The target was SsrA-binding protein (SmpB), a bacterial protein that partners tmRNA in rescuing stalled ribosomes.

Target sequence: MVGRALEPSIQSISKNRKAHMRFTVLEAFEAGIVLKGFEVKSLRDGKVSLEEGVVRIDRGEAFLMNVHIPPYKHISHNVEYEPTRTRKLLMHREQINKISAQAQAKGLALFPLELYFKNGRAKVAVGMGKGKKAQDQREDIKKRDAEREIRRI

Starting sequence of the 75-residue helical minibinder: MLTLEEIEEAEDMLNEVFDDPNNEEKIEELKEFLREKGADPKLIKMLDDPELRKNGGDIYQALDDAVEEYLKENQ

Co-folded model of the target and the binder:
């Protein structure tokens, strides 16, 4: 490397395409993520799905669950790898505490919105929001029940 | 001041520390790397705090600050 000045860069890896269908997103936060070296290499291939991902806060730490990162094809030995393993998210402890209190007080869900490289480092955009599916499910059930009553001869 | 390549290597070593926060050998290896490359002494000192190592977020953000400092001075 010649040591030339580098421009800040953001390169998207994966977006949670169903997040806005499933949730009303109220806030978003940037977090780091603890990855194995071969997982970082796998992310550069871009085959990661966030749609089933969940963020959970447990005892002051944030975790990303249910995200599949495929094994990097050059994993040289028989190391056991679980592609959906739980991964730790990295943000200030004070921020985790604030998010946890907000989410718990308001009954909000936490979920991944986007996985990206920012200046070469993997980051997760974490959404906090309210589920639309509980509201939509109630309305769908009411509509279905009303239609059944109307159809009675 | 760390270059972006050195920061990337430091992050890889740091992730190993976060996976095993009481691994003294890995912690000292990372600290020695950071000293050799001229990292901010505040970052090196944070690695001595087991509470900061277990949470990880404040140390991680200090490495983010190093990236931003590099980009600011090399734009």
């Amino acid at each position: 490397m010649v040591g030339r000045a580098l421009e800040p860069s953001i390169q998207s890896i994966s977006k949670n395409r169903k997040a806005h269908m499933r949730f009303t997103v109220l806030e978003a936060f940037e977090a780091g993520i603890v990855l194995k070296g071969f997982e970082v290499k796998s992310l550069r291939d871009g085959k990661v799905s966030l749609e089933e991902g969940v963020v959970r806060i447990d005892r002051g730490e944030a975790f990303l669950m249910n995200v599949h990162i495929p094994p990097y094809k050059h994993i040289s030995h028989n190391v056991e790898y679980e592609p959906t393993r739980t991964r730790k998210l990295l943000m200030h402890r004070e921020q985790i505490n604030k998010i946890s209190a907000q989410a718990q007080a308001k009954g909000l869900a936490l979920f991944p919105l986007e996985l990206y490289f920012k200046n070469g480092r993997a980051k997760v955009a974490v959404g906090m929001g309210k589920g639309k599916k509980a509201q939509d499910q109630r309305e769908d059930i009411k509509k279905r029940d009303a239609e059944r009553e109307i159809r009675r001869i | 001041m760390l270059t972006l390549e050195e920061i990337e290597e430091a992050e890889d070593m740091l992730n190993e520390v976060f996976d095993d926060p009481n691994n003294e050998e890995k912690i000292e290896e990372l600290k020695e790397f950071l000293r050799e490359k001229g990292a901010d002494p505040k970052l090196i000192k944070m690695l001595d705090d087991p509470e900061l190592r277990k949470n990880g977020g404040d140390i991680y953000q200090a490495l983010d600050d190093a990236v931003e400092e590099y980009l600011k001075e090399n734009q």

The site spanned target strands carrying G32, K88, L90, R121 and K123, bordered by V34, L35, R85, H92 and N119 in loops and R93 in a helix. From binder helix 1, E11 paired with target R121, while N15 and F18 lay against target V34. Helix 4 reached target K88 and R93, and helix 5 placed Y60 and D64 over the strands. All structures and binding effects described here were computed rather than measured. Each variant carried swaps in the binder and was compared with the baseline, the best design up to that point.

## N15L+N55E

N15L+N55E decreased predicted affinity relative to the starting design. L15 still touched target V34 but could not reproduce the asparagine's hydrogen bond to the L35 backbone. E55 stayed against target R93 but lost the backbone hydrogen bond to K88, and binder Y60 parted from target R121 and A122. Either swap could have been responsible.

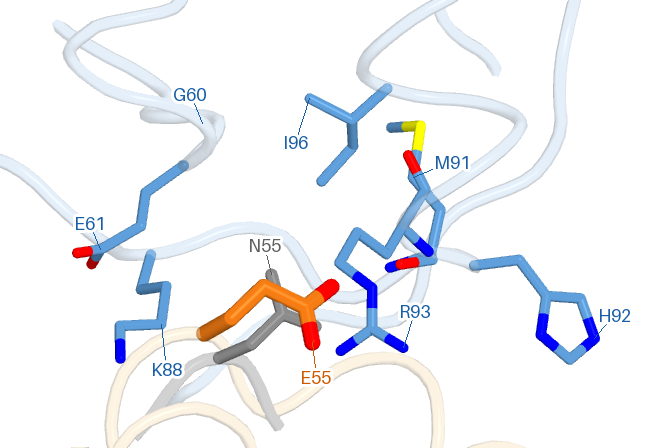
N55E near target K88 and R93, with the old side chain gray, the new one orange and target residues blue. Each close-up shows one of several predicted models, with close polar atoms joined by dashes; the text follows the consensus of the predictions, so the two can differ.

## D19E+Q61K+E73K

In the D19E+Q61K+E73K variant, modelled binding was stronger than in the baseline. The longer E19, in helix 1, reached target V34 and formed a salt bridge with R85. K61 remained against target H92 and added a hydrogen bond to the E30 backbone, while position 73 stayed outside the interface. The new polar contacts plausibly helped, and all three swaps were carried forward.

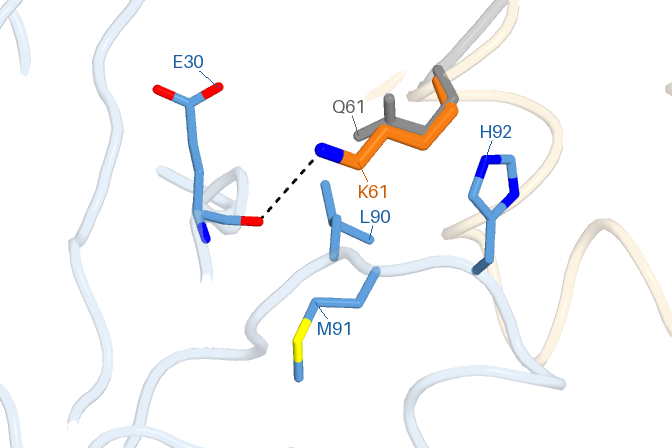
Q61K beside target E30 and H92.

## E5F+D64Y

The prediction for E5F+D64Y was a large loss in affinity. No reliable binding pose emerged. Binder E5 had only grazed the target, whereas D64 had formed salt bridges with target R121 and K123, making the removal of that charge the likelier cause.

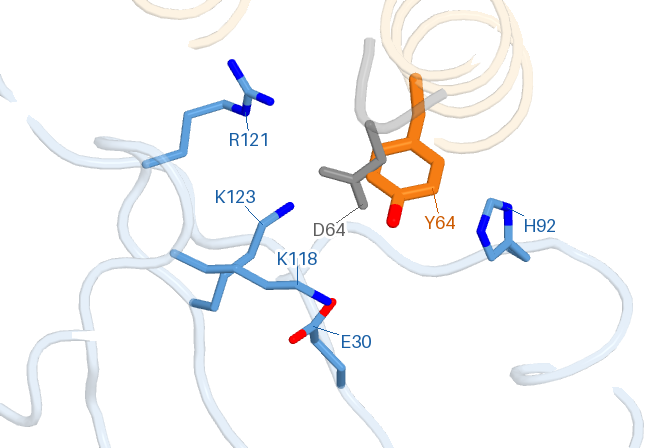
D64Y beside target R121 and K123.

## R53Y+D64E

R53Y+D64E sharply decreased predicted affinity. The binder could not be placed with confidence, although position 64 kept its charge. The longer glutamate may have fitted poorly against target R121 and K123, but replacing binder R53, which had brushed target K88, could also have disturbed helix 4.

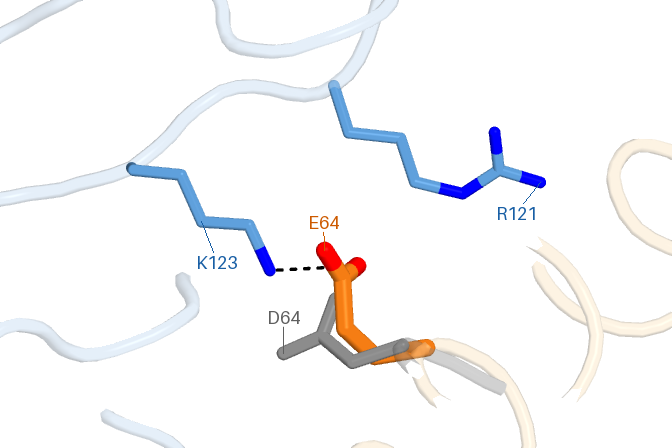
D64E with target R121 and K123.

## E8F+E68D

With E8F+E68D, computed binding was stronger than in the baseline. Binder E8 by then had no stable partner, whereas F8 packed against target G120 and R121. An aromatic ring suits such a surface, since glycine leaves the backbone accessible and arginine offers a long, partly nonpolar flank. D68 made no lasting contact, suggesting that F8 contributed more. Both swaps were retained.

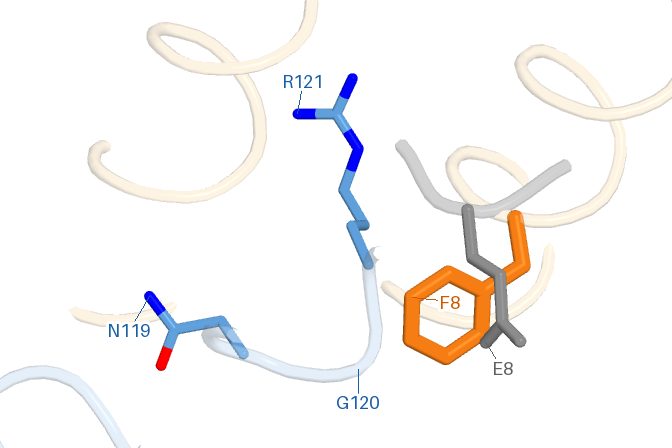
E8F beside target N119, G120 and R121.

## F8N+G56A

The modelling of F8N+G56A pointed to a loss in affinity. N8 only skimmed target R121, giving up the ring's packing, and loop position 56 remained marginal to the interface. The binder also shifted, separating its F18 from target L90 and breaking the backbone hydrogen bonds from K54 and N55 to target K88.

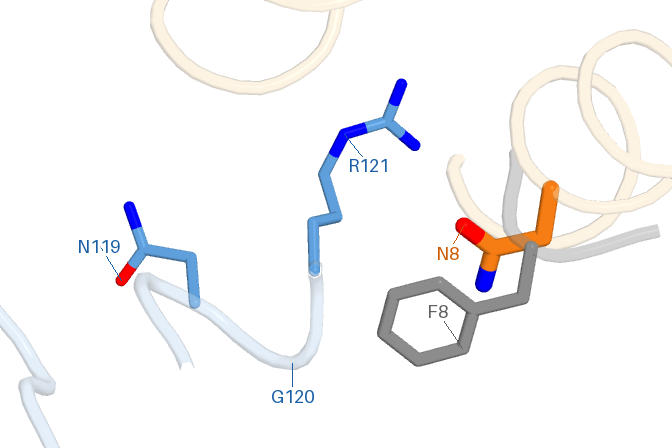
F8N near target G120 and R121.

## R53N+D58Q

R53N+D58Q greatly reduced predicted affinity. Binder D58, early in helix 5, had hydrogen-bonded to target H92, while R53 had scarcely met the target. Glutamine may have disrupted that bond, but no dependable pose was available to show this.

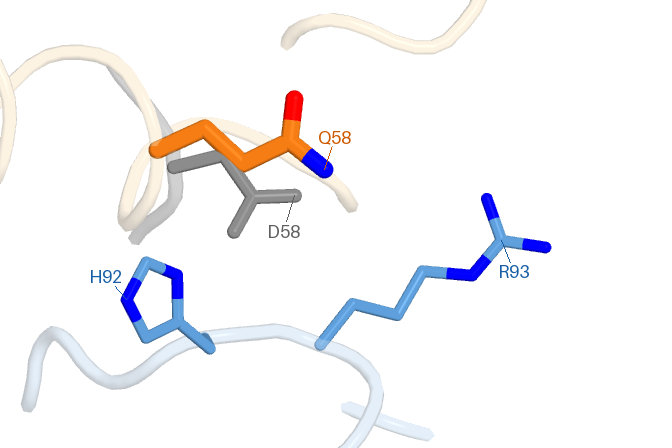
D58Q near target H92 and R93, with the variant laid onto the baseline pose.

## K54Y+D64Q

In the K54Y+D64Q variant, binding was expected to be far weaker. Binder K54 had rested on target E61, and D64 had paired with target R121 and K123. Each swap thus removed a charge complementary to its surroundings, which might explain why no convincing complex was found.

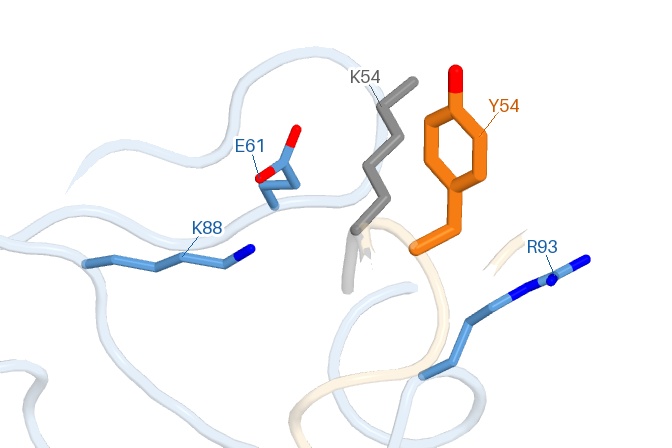
K54Y near target E61 and K88, superimposed on the baseline pose.

## D64S+L71R

The computed outcome for D64S+L71R was a large loss in affinity. Again the pose was unresolved. Serine lacked the charge that had engaged target R121 and K123, while arginine replaced a leucine lying against target N119. A more positive helix 5 probably suited this basic surface poorly.

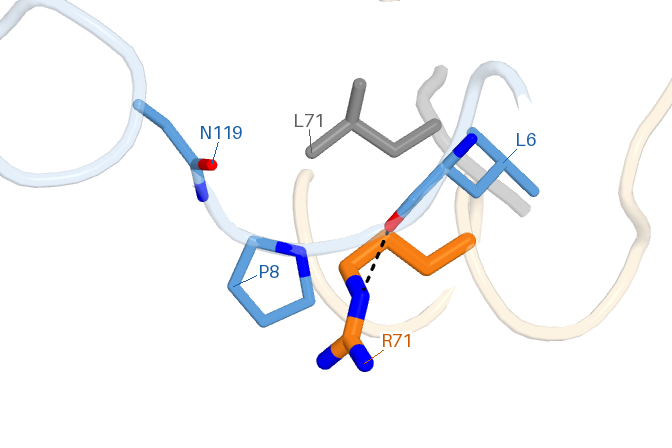
L71R near target L6, P8 and N119.

## K54R+L63W+D64Q

K54R+L63W+D64Q lowered predicted affinity. R54 gained a salt bridge with target E61 and a hydrogen bond to the R59 backbone. However, Q64 traded its salt bridges for packing on target R121 and a hydrogen bond to K123. W63 lost the leucine's contact with target R121, and binder F8 and E11 also ceased packing there. A new salt bridge from binder D68 to that arginine apparently did not compensate.

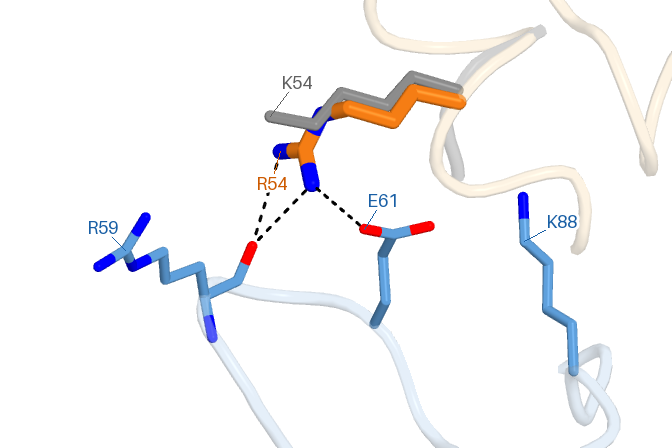
K54R with target R59, E61 and K88.

## L30V+D58E

In the L30V+D58E variant, the modelled association was stronger than in the baseline. Where D58 had hydrogen-bonded to target H92, the longer E58 lay against it and bonded to the R93 backbone. Binder Y60 gained contacts with target R121 and K123, although N55 lost its bond to target K88. Position 30, in helix 2, remained off the interface, so glutamate's reach was the likelier explanation. Both swaps entered the baseline.

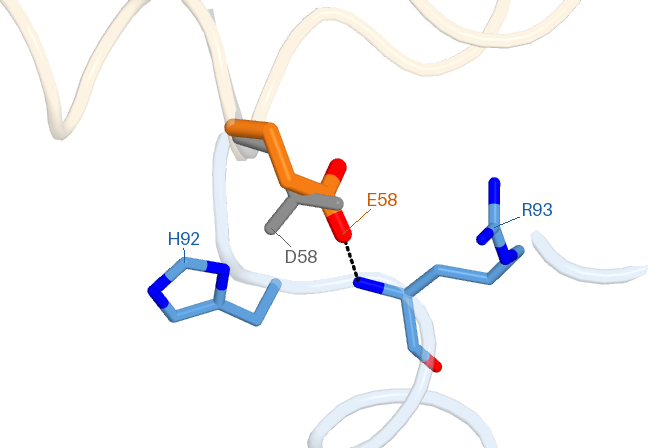
D58E beside target H92 and R93.

## E11I+K61R

The prediction for E11I+K61R was a steep fall in affinity. I11 still touched target R121 but could not form the salt bridge, and binder Y60 and L63 stopped packing against that arginine. R61 lay on target H92 much as lysine had, which cast suspicion mainly on the charge lost at position 11.

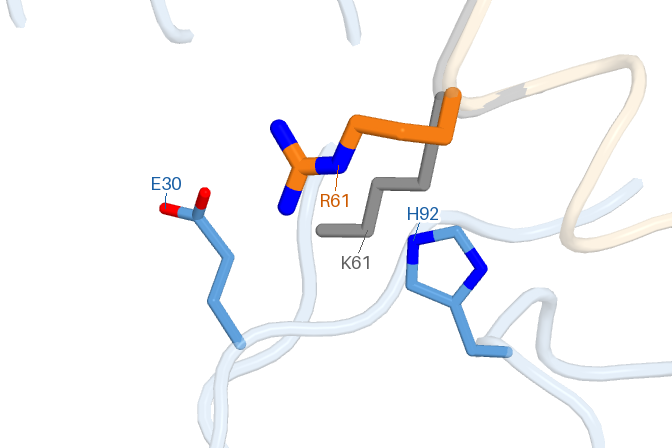
K61R near target E30 and H92.

## E58Y+V67F

E58Y+V67F greatly decreased computed affinity. Binder E58 had engaged target H92 and R93, and V67 had sat against target N119. Bulky rings at these helix 5 positions may have prevented a close fit, though the pose was too uncertain to tell.

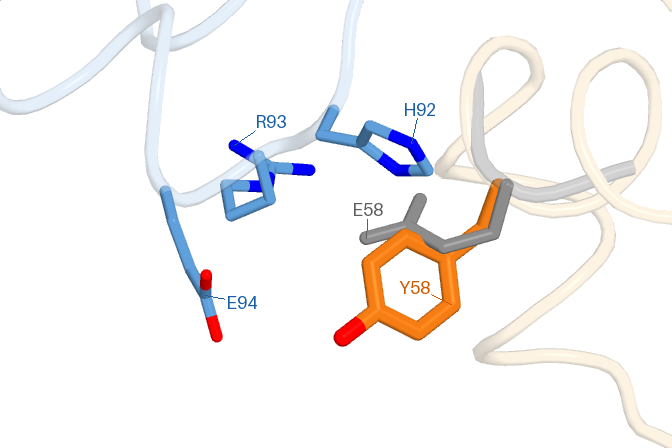
E58Y beside target H92, R93 and E94.

## F8A+E11A+Y60W

With F8A+E11A+Y60W, predicted binding was weaker than in the baseline. The alanines gave up helix 1's packing on target G120 and R121, along with the salt bridge to the latter. W60 still covered target L90 and R121, but lacked tyrosine's contacts with G32 and K123 and its hydrogen bonds to R121 and A122.

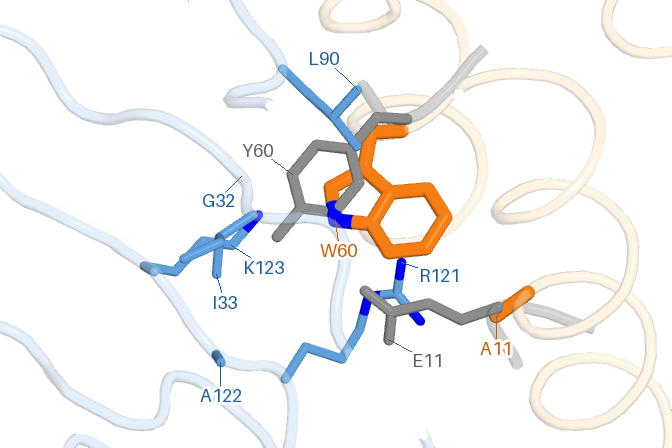
Y60W and E11A with target G32, L90, R121 and K123.

## F8A+N15L+Y60F

The modelling of F8A+N15L+Y60F indicated a large loss in affinity. F60 preserved packing on target G32, L90 and R121, but the hydrogen bonds to R121 and A122 disappeared. L15 forfeited the bond to target L35, A8 lost the ring's packing, and binder E19 no longer paired with target R85. Nonpolar contact seemed a poor substitute for these polar links.

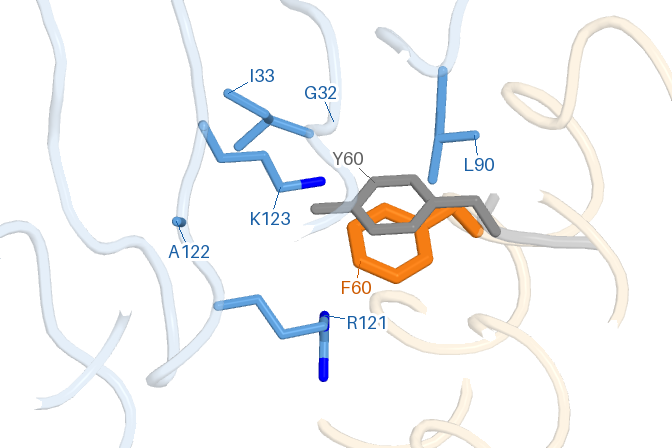
Y60F among target G32, L90, R121 and A122.

## E58Q+L63P+L71Q

E58Q+L63P+L71Q sharply reduced expected affinity. No trustworthy pose was obtained. Proline replaced a leucine that had leaned on target R121, and probably distorted helix 5. Q58 also removed the charge beside target H92 and R93, whereas binder L71 had been peripheral.

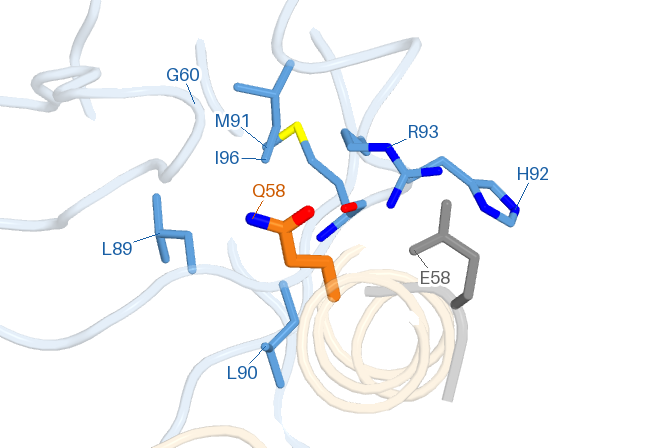
E58Q near target H92 and R93, with the variant placed in the baseline pose.

## G57I+Y60Q+Y70M

In the G57I+Y60Q+Y70M variant, computed binding was far weaker. I57 added packing on target L90, M91 and H92, but binder E58 and K61 lost theirs on H92, perhaps through crowding. Q60 kept target L90 and the backbone bond to R121, yet surrendered the ring's broader coverage. Position 70 had no lasting contact before or after.

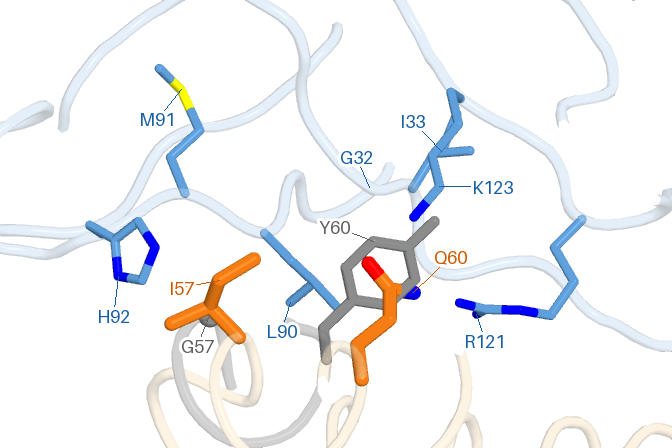
Y60Q and G57I with target G32, L90, H92 and R121.

## F8T+F18K

The predicted result of F8T+F18K was a severe loss in affinity. The swaps stripped helix 1 of the rings covering target G120 and R121 at one end and V34 and L90 at the other. A lysine facing the latter, nonpolar patch was probably costly, but the binder could not be reliably positioned.

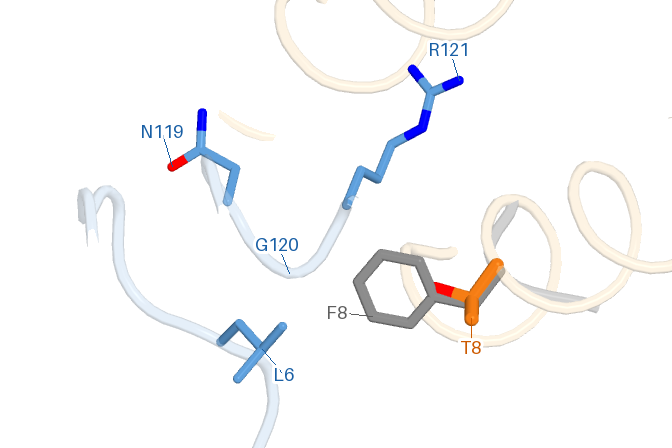
F8T near target G120 and R121, overlaid on the baseline pose.

## N15L+I59L+L71R

N15L+I59L+L71R greatly lowered modelled affinity. L15 again lost the hydrogen bond to target L35, and binder F8 slipped off target G120. R71 gained a bond to the backbone of target E7, while position 59 stayed out of contact. These modest changes did not fully explain so large a decline.

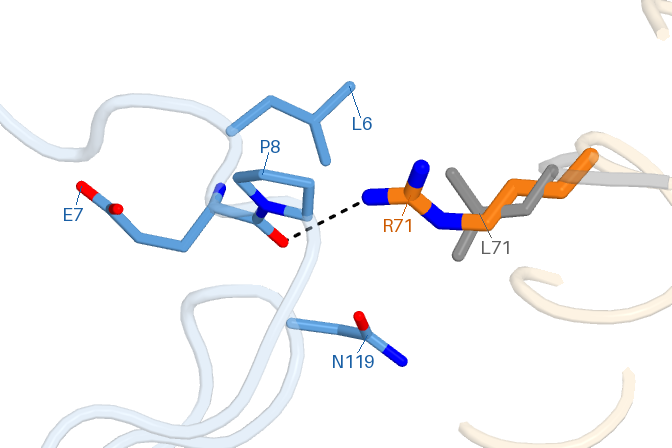
L71R beside target L6, E7, P8 and N119.

## The resulting design

The best design was the L30V+D58E variant, which carried E8F+D19E+L30V+D58E+Q61K+E68D+E73K in all. It was predicted to bind far better than the starting design, with a confidently modelled interface.

Final sequence: MLTLEEIFEAEDMLNEVFEDPNNEEKIEEVKEFLREKGADPKLIKMLDDPELRKNGGEIYKALDDAVDEYLKKNQ

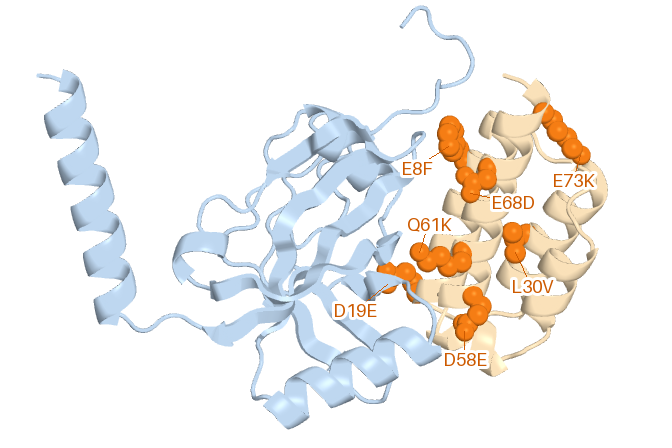
The whole final complex, with the target pale blue, the binder pale orange and side chains differing from the start as orange spheres.

The predictions favored a binder that surrounded target R121 with both charge and packing: E11 and D64 supplied salt bridges, the latter also to target K123, while F8, Y60 and L63 lay against the arginine. Tyrosine at binder position 60 combined broad coverage of the strands with hydrogen bonding. Along helix 1, the preferred side chains were an amide at 15 for the target L35 backbone, an aromatic ring at 18 for target V34 and L90, and glutamate at 19 for target R85. Binder E58 and K61 covered target H92, K54 met target E61 and K88, and the compact V67 rested on target N119.

The predictions disfavored variants that replaced binder D64, even with glutamate, removed the charge at 11 or 58, or gave up the hydrogen bonds at 15 and 60. Losing the helix 1 rings, or introducing proline or bulky aromatics on the contact face of helix 5, also accompanied weaker computed binding. Because every variant combined swaps, these preferences for individual positions remained inferences.